# Reshaping a nanobody's interface with ClpS

The starting design is a 121-residue nanobody directed at bacterial ClpS, the ATP-dependent Clp protease adapter protein.

Target sequence: MRKRSPFPNILPPRADAGGPATAPGVIETISEETKTNLAPPWHVIVRNDPINLMTYVTMVFQKVFGYTRQKAERHMMEVHKRGQSIVWTGGREPAEHYVRVLQQYHLLALMEQAEP

Starting nanobody: QVQLQESGGGLVQAGGSLRLSCAASRSISSFVLINWYRQPPGMQRELVATIFGSGAIRYADSVKGRFTISRDRARNTVYLQMNSLKPEDTGVYYCNAVQMNEERQTLSEYWGQGTQVTVSS

Predicted complex (target, then binder):
């Protein structure tokens, strides 16, 4: 019998997918106006929490975001050394989802909108 | 690969006490953390208490001062002592454990089947 996690089964968007997709055939001038008119994205931030082991944090980033070990370790080291890391950036609704999931894994996660 | 078995649920009057047990088929020293969750009727599961491999403990605000999580490594068992029970504590209580797999660089989660706690009046 397969047991289900109460956490969402997710294949979340990659962190580098925070920008809008450009459709084929888009006129060049429209592309620039689209860029200047977009609302600023949301950063998902994880703050350092000494309760969590560094290796645990790395594995959470791999599981939640699908990151490579190397990318997850870079974010974990930023959390450890700099006190926090922007671990994902994109739309509001996915950011809210990621904050909730990270909090369920006992990480100190929050979100804030990027400055214009 | 890991089995968790909850026990100790039942019907109890408000103000009463219950002690839940979560027995693991493998050493609990191998888990990075063990949680108790509960699912009240018609609601989503919610976190109640956590014990980390380090021995650090966290509680949901709604149970602080009334519930105590503990572990017995020799018996591979984690306990939830629930005192001063209230009707809102009614629900199915689940044990959940997280294990790190160092070779694969992955986390594995294990869930018990749940044990019913009903607090009357």
């Amino acid at each position: 019998m397969r047991k289900r996690s109460p956490f969402p089964n997710i294949l979340p968007p990659r962190a580098d997918a925070g920008g809008p997709a450009t459709a084929p055939g888009v006129i060049e001038t429209i592309s620039e106006e689209t860029k200047t008119n977009l609302a600023p994205p949301w950063h998902v931030i994880v703050r350092n929490d000494p309760i969590n082991l560094m290796t645990y944090v790395t594995m959470v980033f791999q599981k939640v975001f699908g990151y490579t070990r190397q990318k997850a370790e870079r974010h974990m080291m930023e959390v450890h050394k700099r006190g926090q890391s922007i671990v994902w950036t994109g739309g509001r609704e996915p950011a809210e989802h990621y904050v909730r999931v990270l909090q369920q894994y006992h990480l100190l996660a929050l979100m804030e909108q990027a400055e214009p | 690969q890991v089995q968790l078995q909850e026990s100790g649920g039942g019907l109890v009057q408000a103000g009463g006490s219950l002690r839940l047990s979560c027995a693991a088929s493998r050493s609990i020293s191998s888990f990075v953390l063990i949680n108790w969750y509960r699912q009240p009727p018609g609601m989503q599961r919610e976190l109640v208490a956590t014990i980390f491999g380090s021995g650090a403990i966290r509680y949901a605000d709604s149970v602080k001062g009334r519930f105590t999580i503990s572990r017995d490594r020799a018996r591979n068992t984690v306990y939830l002592q629930m005192n001063s029970l209230k009707p809102e504590d009614t629900g199915v209580y689940y044990c959940n454990a997280v294990q790190m797999n160092e070779e694969r660089q992955t986390l594995s989660e294990y869930w018990g089947q749940g044990t019913q706690v009903t607090v009357s009046s």

Residues are numbered sequentially along each chain, without an antibody numbering scheme. The binder's CDR3 lies along a target helix carrying Tyr56 and Met59. CDR1 touches the target's Tyr56 and His106, while CDR2 covers its Ile51 and His106 and forms a salt bridge with its Asp49.

All structures and binding outcomes here are predictions, with no measurements behind them. Each candidate is built from, and compared with, the incumbent, the best design so far.

## CDR3 and CDR1 along the helix

The first candidate combines Q105S and E109Y. The binder's Gln105 packs against and hydrogen-bonds to the target's Arg69, while its Glu109 grazes the target's Tyr105. Set against the incumbent, this variant is predicted to be a much weaker binder. It yields no reliable pose. Serine may be too short to reach Arg69, but either change could be responsible.

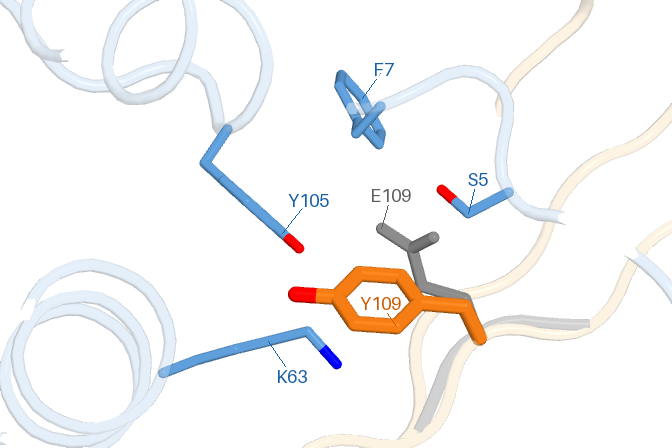
E109Y overlaid on the earlier pose near target Lys63 and Tyr105, with the old side chain gray, the new one orange and target residues blue. These views use one predicted model apiece and draw its polar contacts as dashes; only those that persist from model to model count as bonds in the text.

Next come V32P and T106L. The binder's Val32 rests on the target's Tyr56, and its Thr106 only brushes the target's Met59. Following these changes, predicted binding falls sharply. The complex cannot be modelled with confidence. Proline restricts the backbone and might distort CDR1, though its effect is not separated from the leucine's.

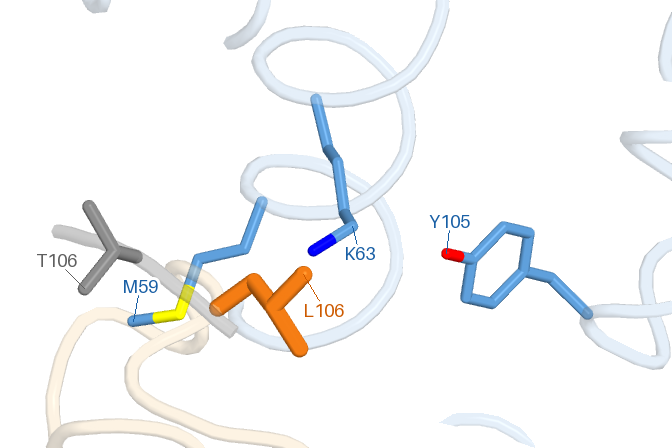
T106L overlaid on the earlier pose, with target Met59, Lys63 and Tyr105.

M100F and L107I alter two hydrophobic CDR3 residues. Met100 lies on the target's Thr55, Tyr56 and Met59. Leu107 contacts the target's Tyr56, Met59, Val60 and Lys63, with a backbone hydrogen bond to that lysine. For this binder, the pair is predicted to hinder binding severely. No dependable pose emerges. Both replacements are hydrophobic too, which suggests that shape matters at one or both sites.

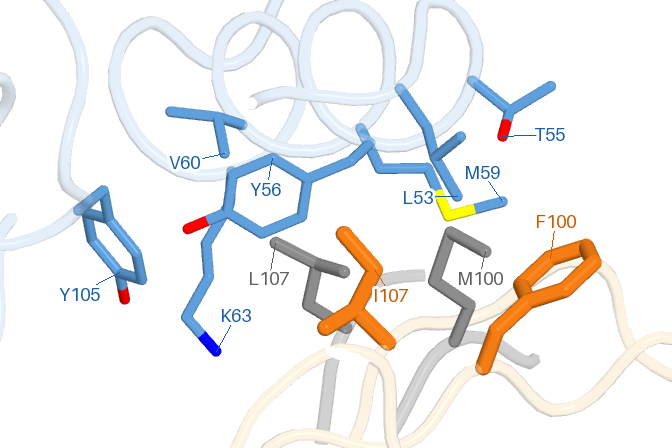
M100F and L107I overlaid on the earlier pose, with target Thr55, Tyr56, Met59 and Val60.

## CDR2 and the middle of CDR3

Another candidate pairs F52W with T106S. The binder's Phe52 sits against the target's Ile51 and His106, while its Thr106 skims the target's Met59. This variant is expected to bind far more tightly, and it becomes the incumbent. Trp52 keeps the packing and adds a hydrogen bond to the target's Asn52, whereas Ser106 remains peripheral. The larger ring with its NH donor is a plausible explanation, although the serine may contribute.

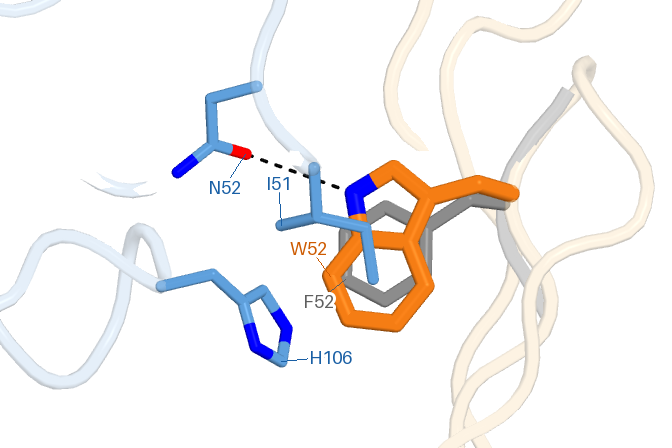
F52W beside target Ile51, Asn52 and His106.

R104E and Q105F follow. The binder's Arg104 has no stable partner, and its Gln105 now hydrogen-bonds to the target's Gln62 and Arg69. With these changes, the binder is predicted to hold the target more firmly, and both are carried forward. Phe105 spreads across the target's Thr55, Thr58, Met59, Gln62 and Arg69. The binder's Glu104 finds no partner, and its Glu102 leaves Met59. Broad ring packing probably outweighs the lost hydrogen bonds, though the charge reversal could also matter.

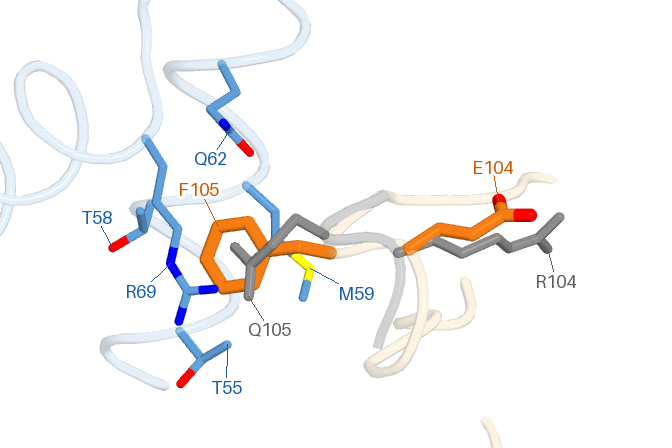
Q105F and R104E, with target Thr55, Thr58, Met59, Gln62 and Arg69.

The next changes are R58W and V98I. The binder's Arg58 forms the salt bridge with the target's Asp49 and leans on its Ile51, while Val98 hardly reaches the target's Tyr56. Against the incumbent, this candidate is a far weaker binder in the prediction. The pose shifts, and Trp58 makes no lasting contact. Ile98 meets the target's Tyr105 and the binder's Thr50 hydrogen-bonds to the target's His106, but Leu33 leaves the target's Tyr56. The missing charge pair is a likely cost.

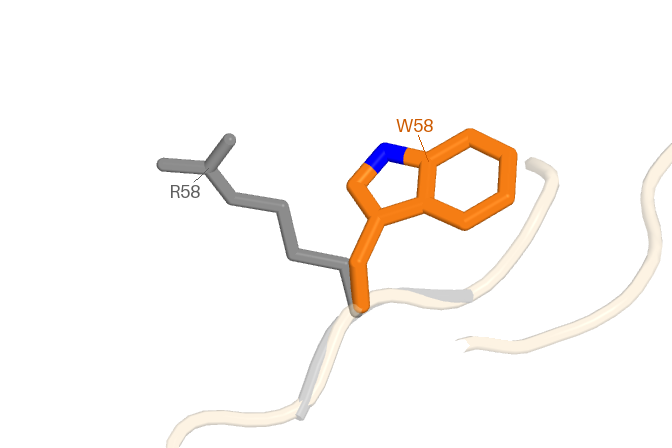
R58W with the old binder overlaid on the new pose, where no target residue is near enough to draw.

W52D and M100N put polar groups at two packing positions. The binder's Trp52 engages the target's Ile51, Asn52 and His106, and its Met100 covers the target's Thr55, Tyr56 and Met59. Following these changes, computed binding is greatly reduced. No trustworthy pose results. Shorter, polar side chains presumably leave nonpolar surface uncovered, though their separate effects are unknown.

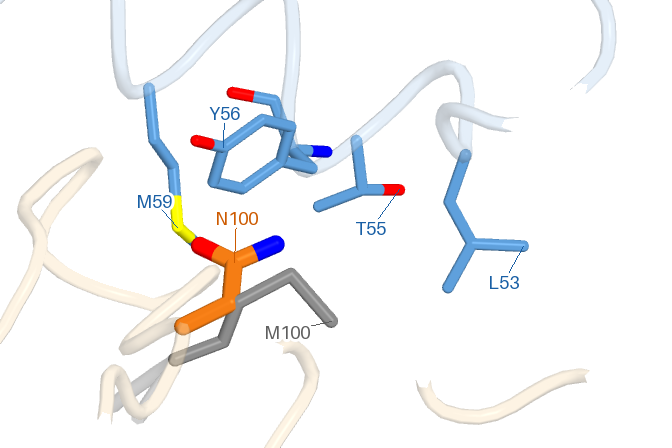
M100N overlaid on the earlier pose, with target Leu53, Thr55, Tyr56 and Met59.

## CDR1 around the target's Tyr56 and His106

V32L lengthens the binder's valine that rests on the target's Tyr56. For this binder, the change is predicted to hinder binding greatly. Leu32 still touches Tyr56, and framework Arg45 gains contact with the target's Pro6. However, the binder's Leu33 loses Tyr56, its Trp52 loses the hydrogen bond to Asn52, and its Phe105 loses Thr55. A single added carbon and different branching appear to unsettle the fit of all three loops.

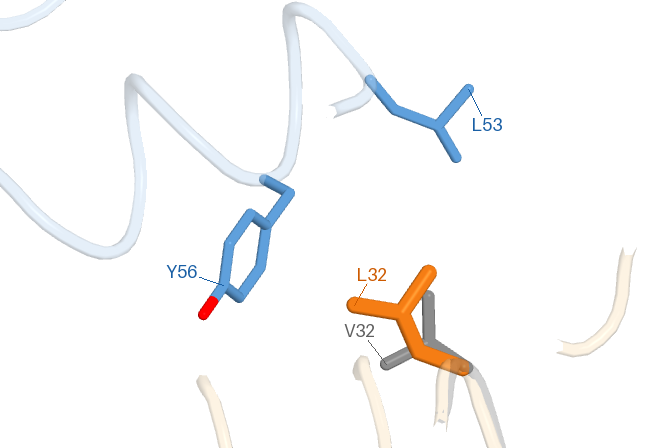
V32L near target Leu53 and Tyr56, with the old binder overlaid on the new pose.

V32D alters the same Tyr56 contact and comes with N35W, which replaces an asparagine hydrogen-bonded to the target's His106. This candidate is expected to bind much less tightly than the incumbent. In a shifted pose, Asp32 has no steady partner, Trp35 packs against His106 without the hydrogen bond, and the binder's Glu109 settles on the target's Tyr105. A charge may suit the aromatic contact poorly, and the bulky ring may displace the binder.

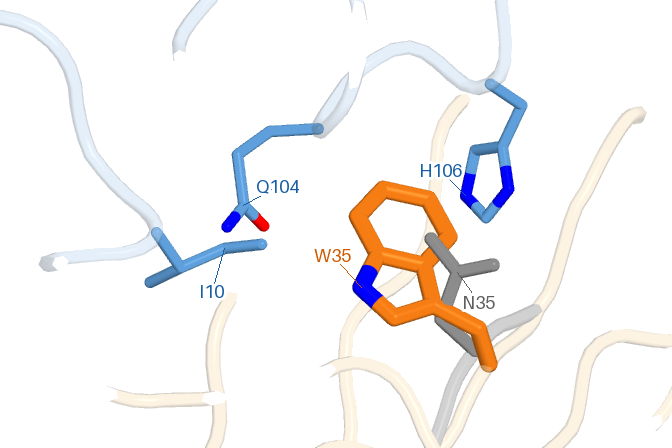
N35W near target Ile10, Gln104 and His106, with the old binder overlaid on the new pose.

L33W enlarges a binder leucine that touches the target's Tyr56 and His106. With this change, the modelled binder holds the target more firmly and becomes the incumbent. Trp33 hydrogen-bonds to Tyr56 and packs against the target's Tyr105 and His106. The pose adjusts, giving up the Trp52 hydrogen bond to the target's Asn52 and the Leu107 backbone bond to its Lys63. As the only change, the tryptophan earns the credit, probably because it offers both a broad ring and a donor to this aromatic cluster.

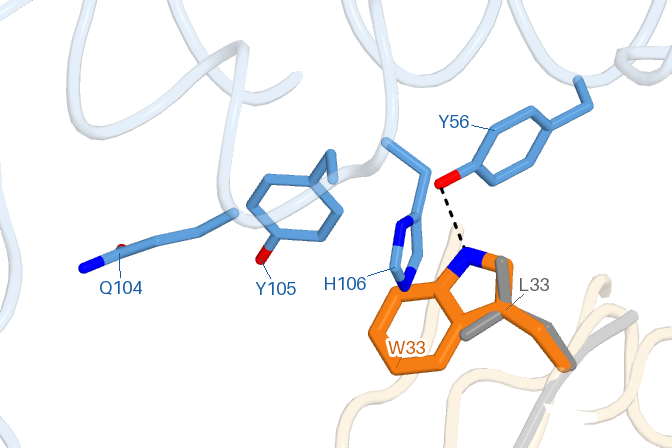
L33W among target Tyr56, Gln104, Tyr105 and His106, with the old binder overlaid on the new pose.

## Polar contacts with the target's loops

R58I replaces the binder's arginine that pairs with the target's Asp49 and lies against its Ile51. Set against the incumbent, this variant is predicted to be a much weaker binder. It has no convincing pose. Isoleucine lacks both the charge and the reach of arginine. Together with the earlier tryptophan, this suggests that hydrophobic bulk cannot replace the salt bridge.

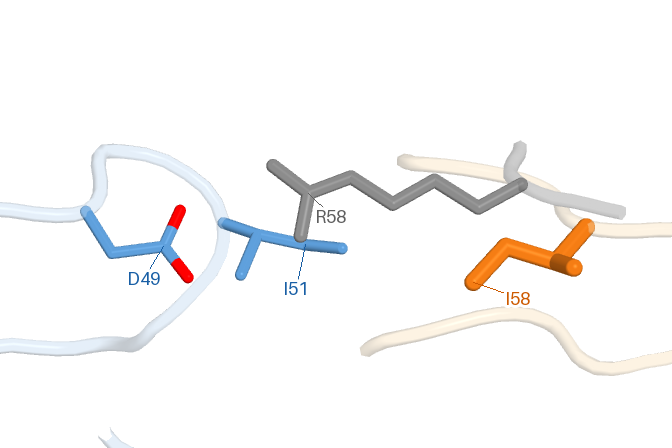
R58I with target Asp49 and Ile51.

N35K arrives with S106N. The binder's Asn35 hydrogen-bonds to the target's His106, and its Ser106 lightly touches the target's Met59. Following these changes, predicted binding drops steeply. Lys35 bonds to and packs on His106 and also bonds to the target's Gln104 backbone, while Asn106 stays marginal. The pose moves: the binder's Glu109 trades its hydrogen bond to the target's Tyr105 for contacts with Ile10 and Leu11, and its Phe105 leaves Thr55. The new bonds do not explain the decline, but burying a charge or disturbing the pose might.

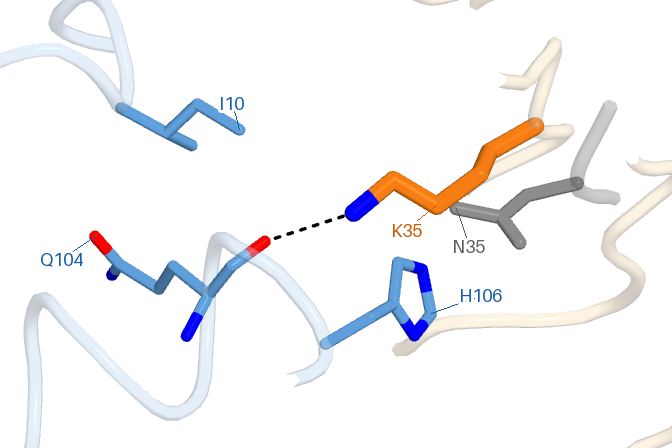
N35K with target Ile10, Gln104 and His106.

## The flank of CDR3

F105Y and Y110F add a hydroxyl to one binder ring and remove it from another. Phe105 covers the target's Thr55, Thr58, Met59, Gln62 and Arg69, whereas Tyr110 has no regular contact. For this binder, the pair is predicted to be roughly binding-neutral, so the incumbent stays. Despite a shift in pose, Tyr105 of the binder covers the same residues and Phe110 remains unengaged. The ring seems to matter more than the hydroxyl.

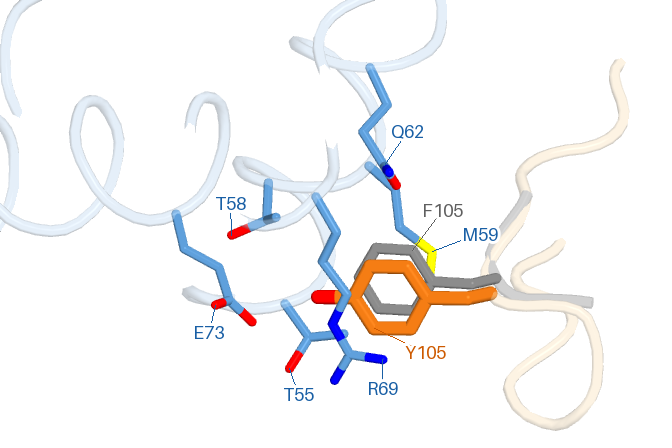
F105Y with target Thr55, Thr58, Met59, Gln62, Arg69 and Glu73.

V98F is paired with S108D. The binder's Val98 now packs against the target's Tyr105, while its Ser108 has no consistent partner. This candidate is expected to bind far less tightly than the incumbent. Its placement on the target is uncertain. Phenylalanine may crowd the interface, although the added negative charge could also be at fault.

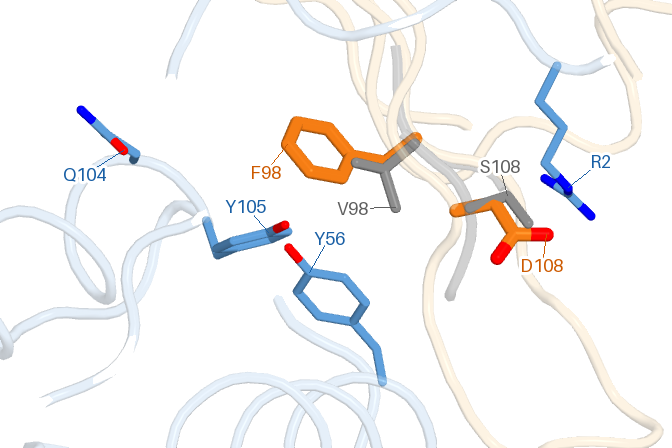
V98F and S108D overlaid on the earlier pose, with target Arg2, Tyr56, Gln104 and Tyr105.

W52F restores the original CDR2 ring, alongside E109F. The binder's Trp52 lies on the target's Ile51 and His106, and its Glu109 hydrogen-bonds to the target's Tyr105. With these changes, the binder is predicted to hold the target less firmly. Phe52 keeps both packing partners, but in the shifted pose Phe109 only grazes the target's Ala15 and Asp16, and the binder's Phe105 loses Thr55. The smaller ring, the lost hydrogen bond or both may be responsible.

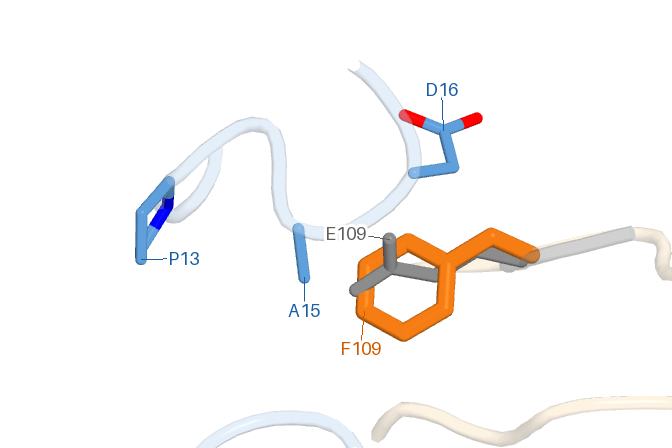
E109F near target Pro13, Ala15 and Asp16, with the old binder overlaid on the new pose.

F105D and L107W both face the helix. The binder's Phe105 spans the target patch from Thr55 to Arg69, and its Leu107 nestles among the target's Tyr56, Met59, Val60, Lys63 and Tyr105. Against the incumbent, this variant is a far weaker binder in the prediction. The pose shifts, leaving Asp105 with just a salt bridge to Arg69 and Trp107 out of contact with Tyr56 and Val60. The new charge pair apparently cannot repay the lost packing.

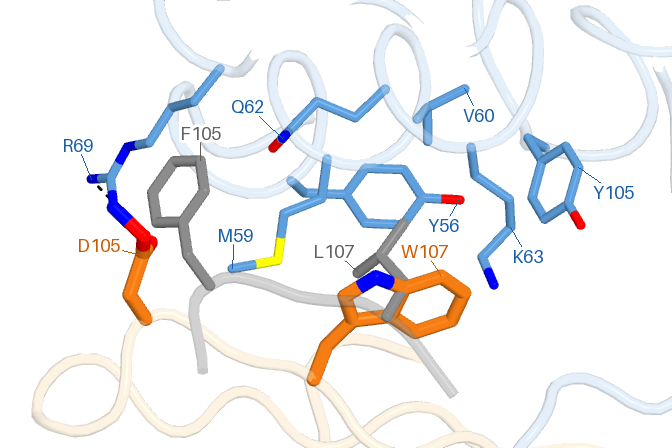
F105D and L107W, with target Tyr56, Met59, Val60, Gln62, Lys63, Arg69 and Tyr105.

## What ClpS wants from a binder

The best design overall carries L33W, F52W, R104E, Q105F and T106S. It is predicted to bind far better than the starting nanobody, with a confidently modelled interface.

Final nanobody: QVQLQESGGGLVQAGGSLRLSCAASRSISSFVWINWYRQPPGMQRELVATIWGSGAIRYADSVKGRFTISRDRARNTVYLQMNSLKPEDTGVYYCNAVQMNEEEFSLSEYWGQGTQVTVSS

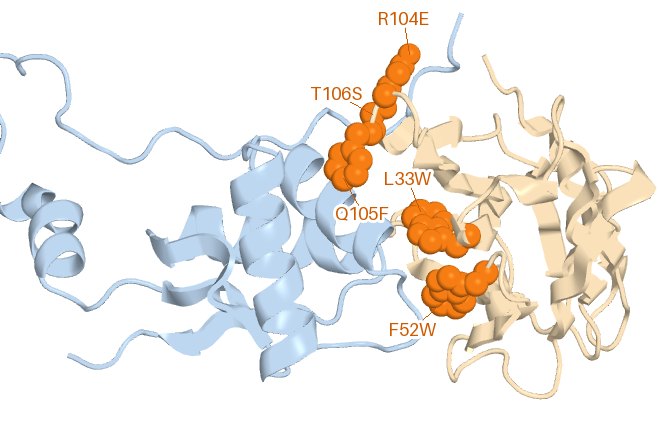
The final complex, with the target pale blue, the binder pale orange and the side chains that differ from the start as orange spheres.

The predictions favor aromatic rings at three binder positions: Trp33 against the target's Tyr56, Tyr105 and His106, Trp52 over its Ile51 and His106, and phenylalanine or tyrosine at 105 across the patch around its Met59 and Arg69. Of these gains, only that of Trp33 is shown in isolation.

They also favor keeping the binder's Arg58 opposite the target's Asp49 and its compact Val32 against Tyr56, each supported by a single-change candidate. Paired changes suggest keeping the binder's hydrophobic Met100 and Leu107 on the helix, its small Val98 and polar Glu109 beside the target's Tyr105, and its neutral Asn35 at His106.

The changes to avoid, by these predictions, are those that remove the Asp49 salt bridge, add bulk at binder positions 32, 35, 98 or 107, or put short polar side chains in place of broad packing. An extra hydrogen bond or salt bridge is a poor bargain when the surrounding fit is lost.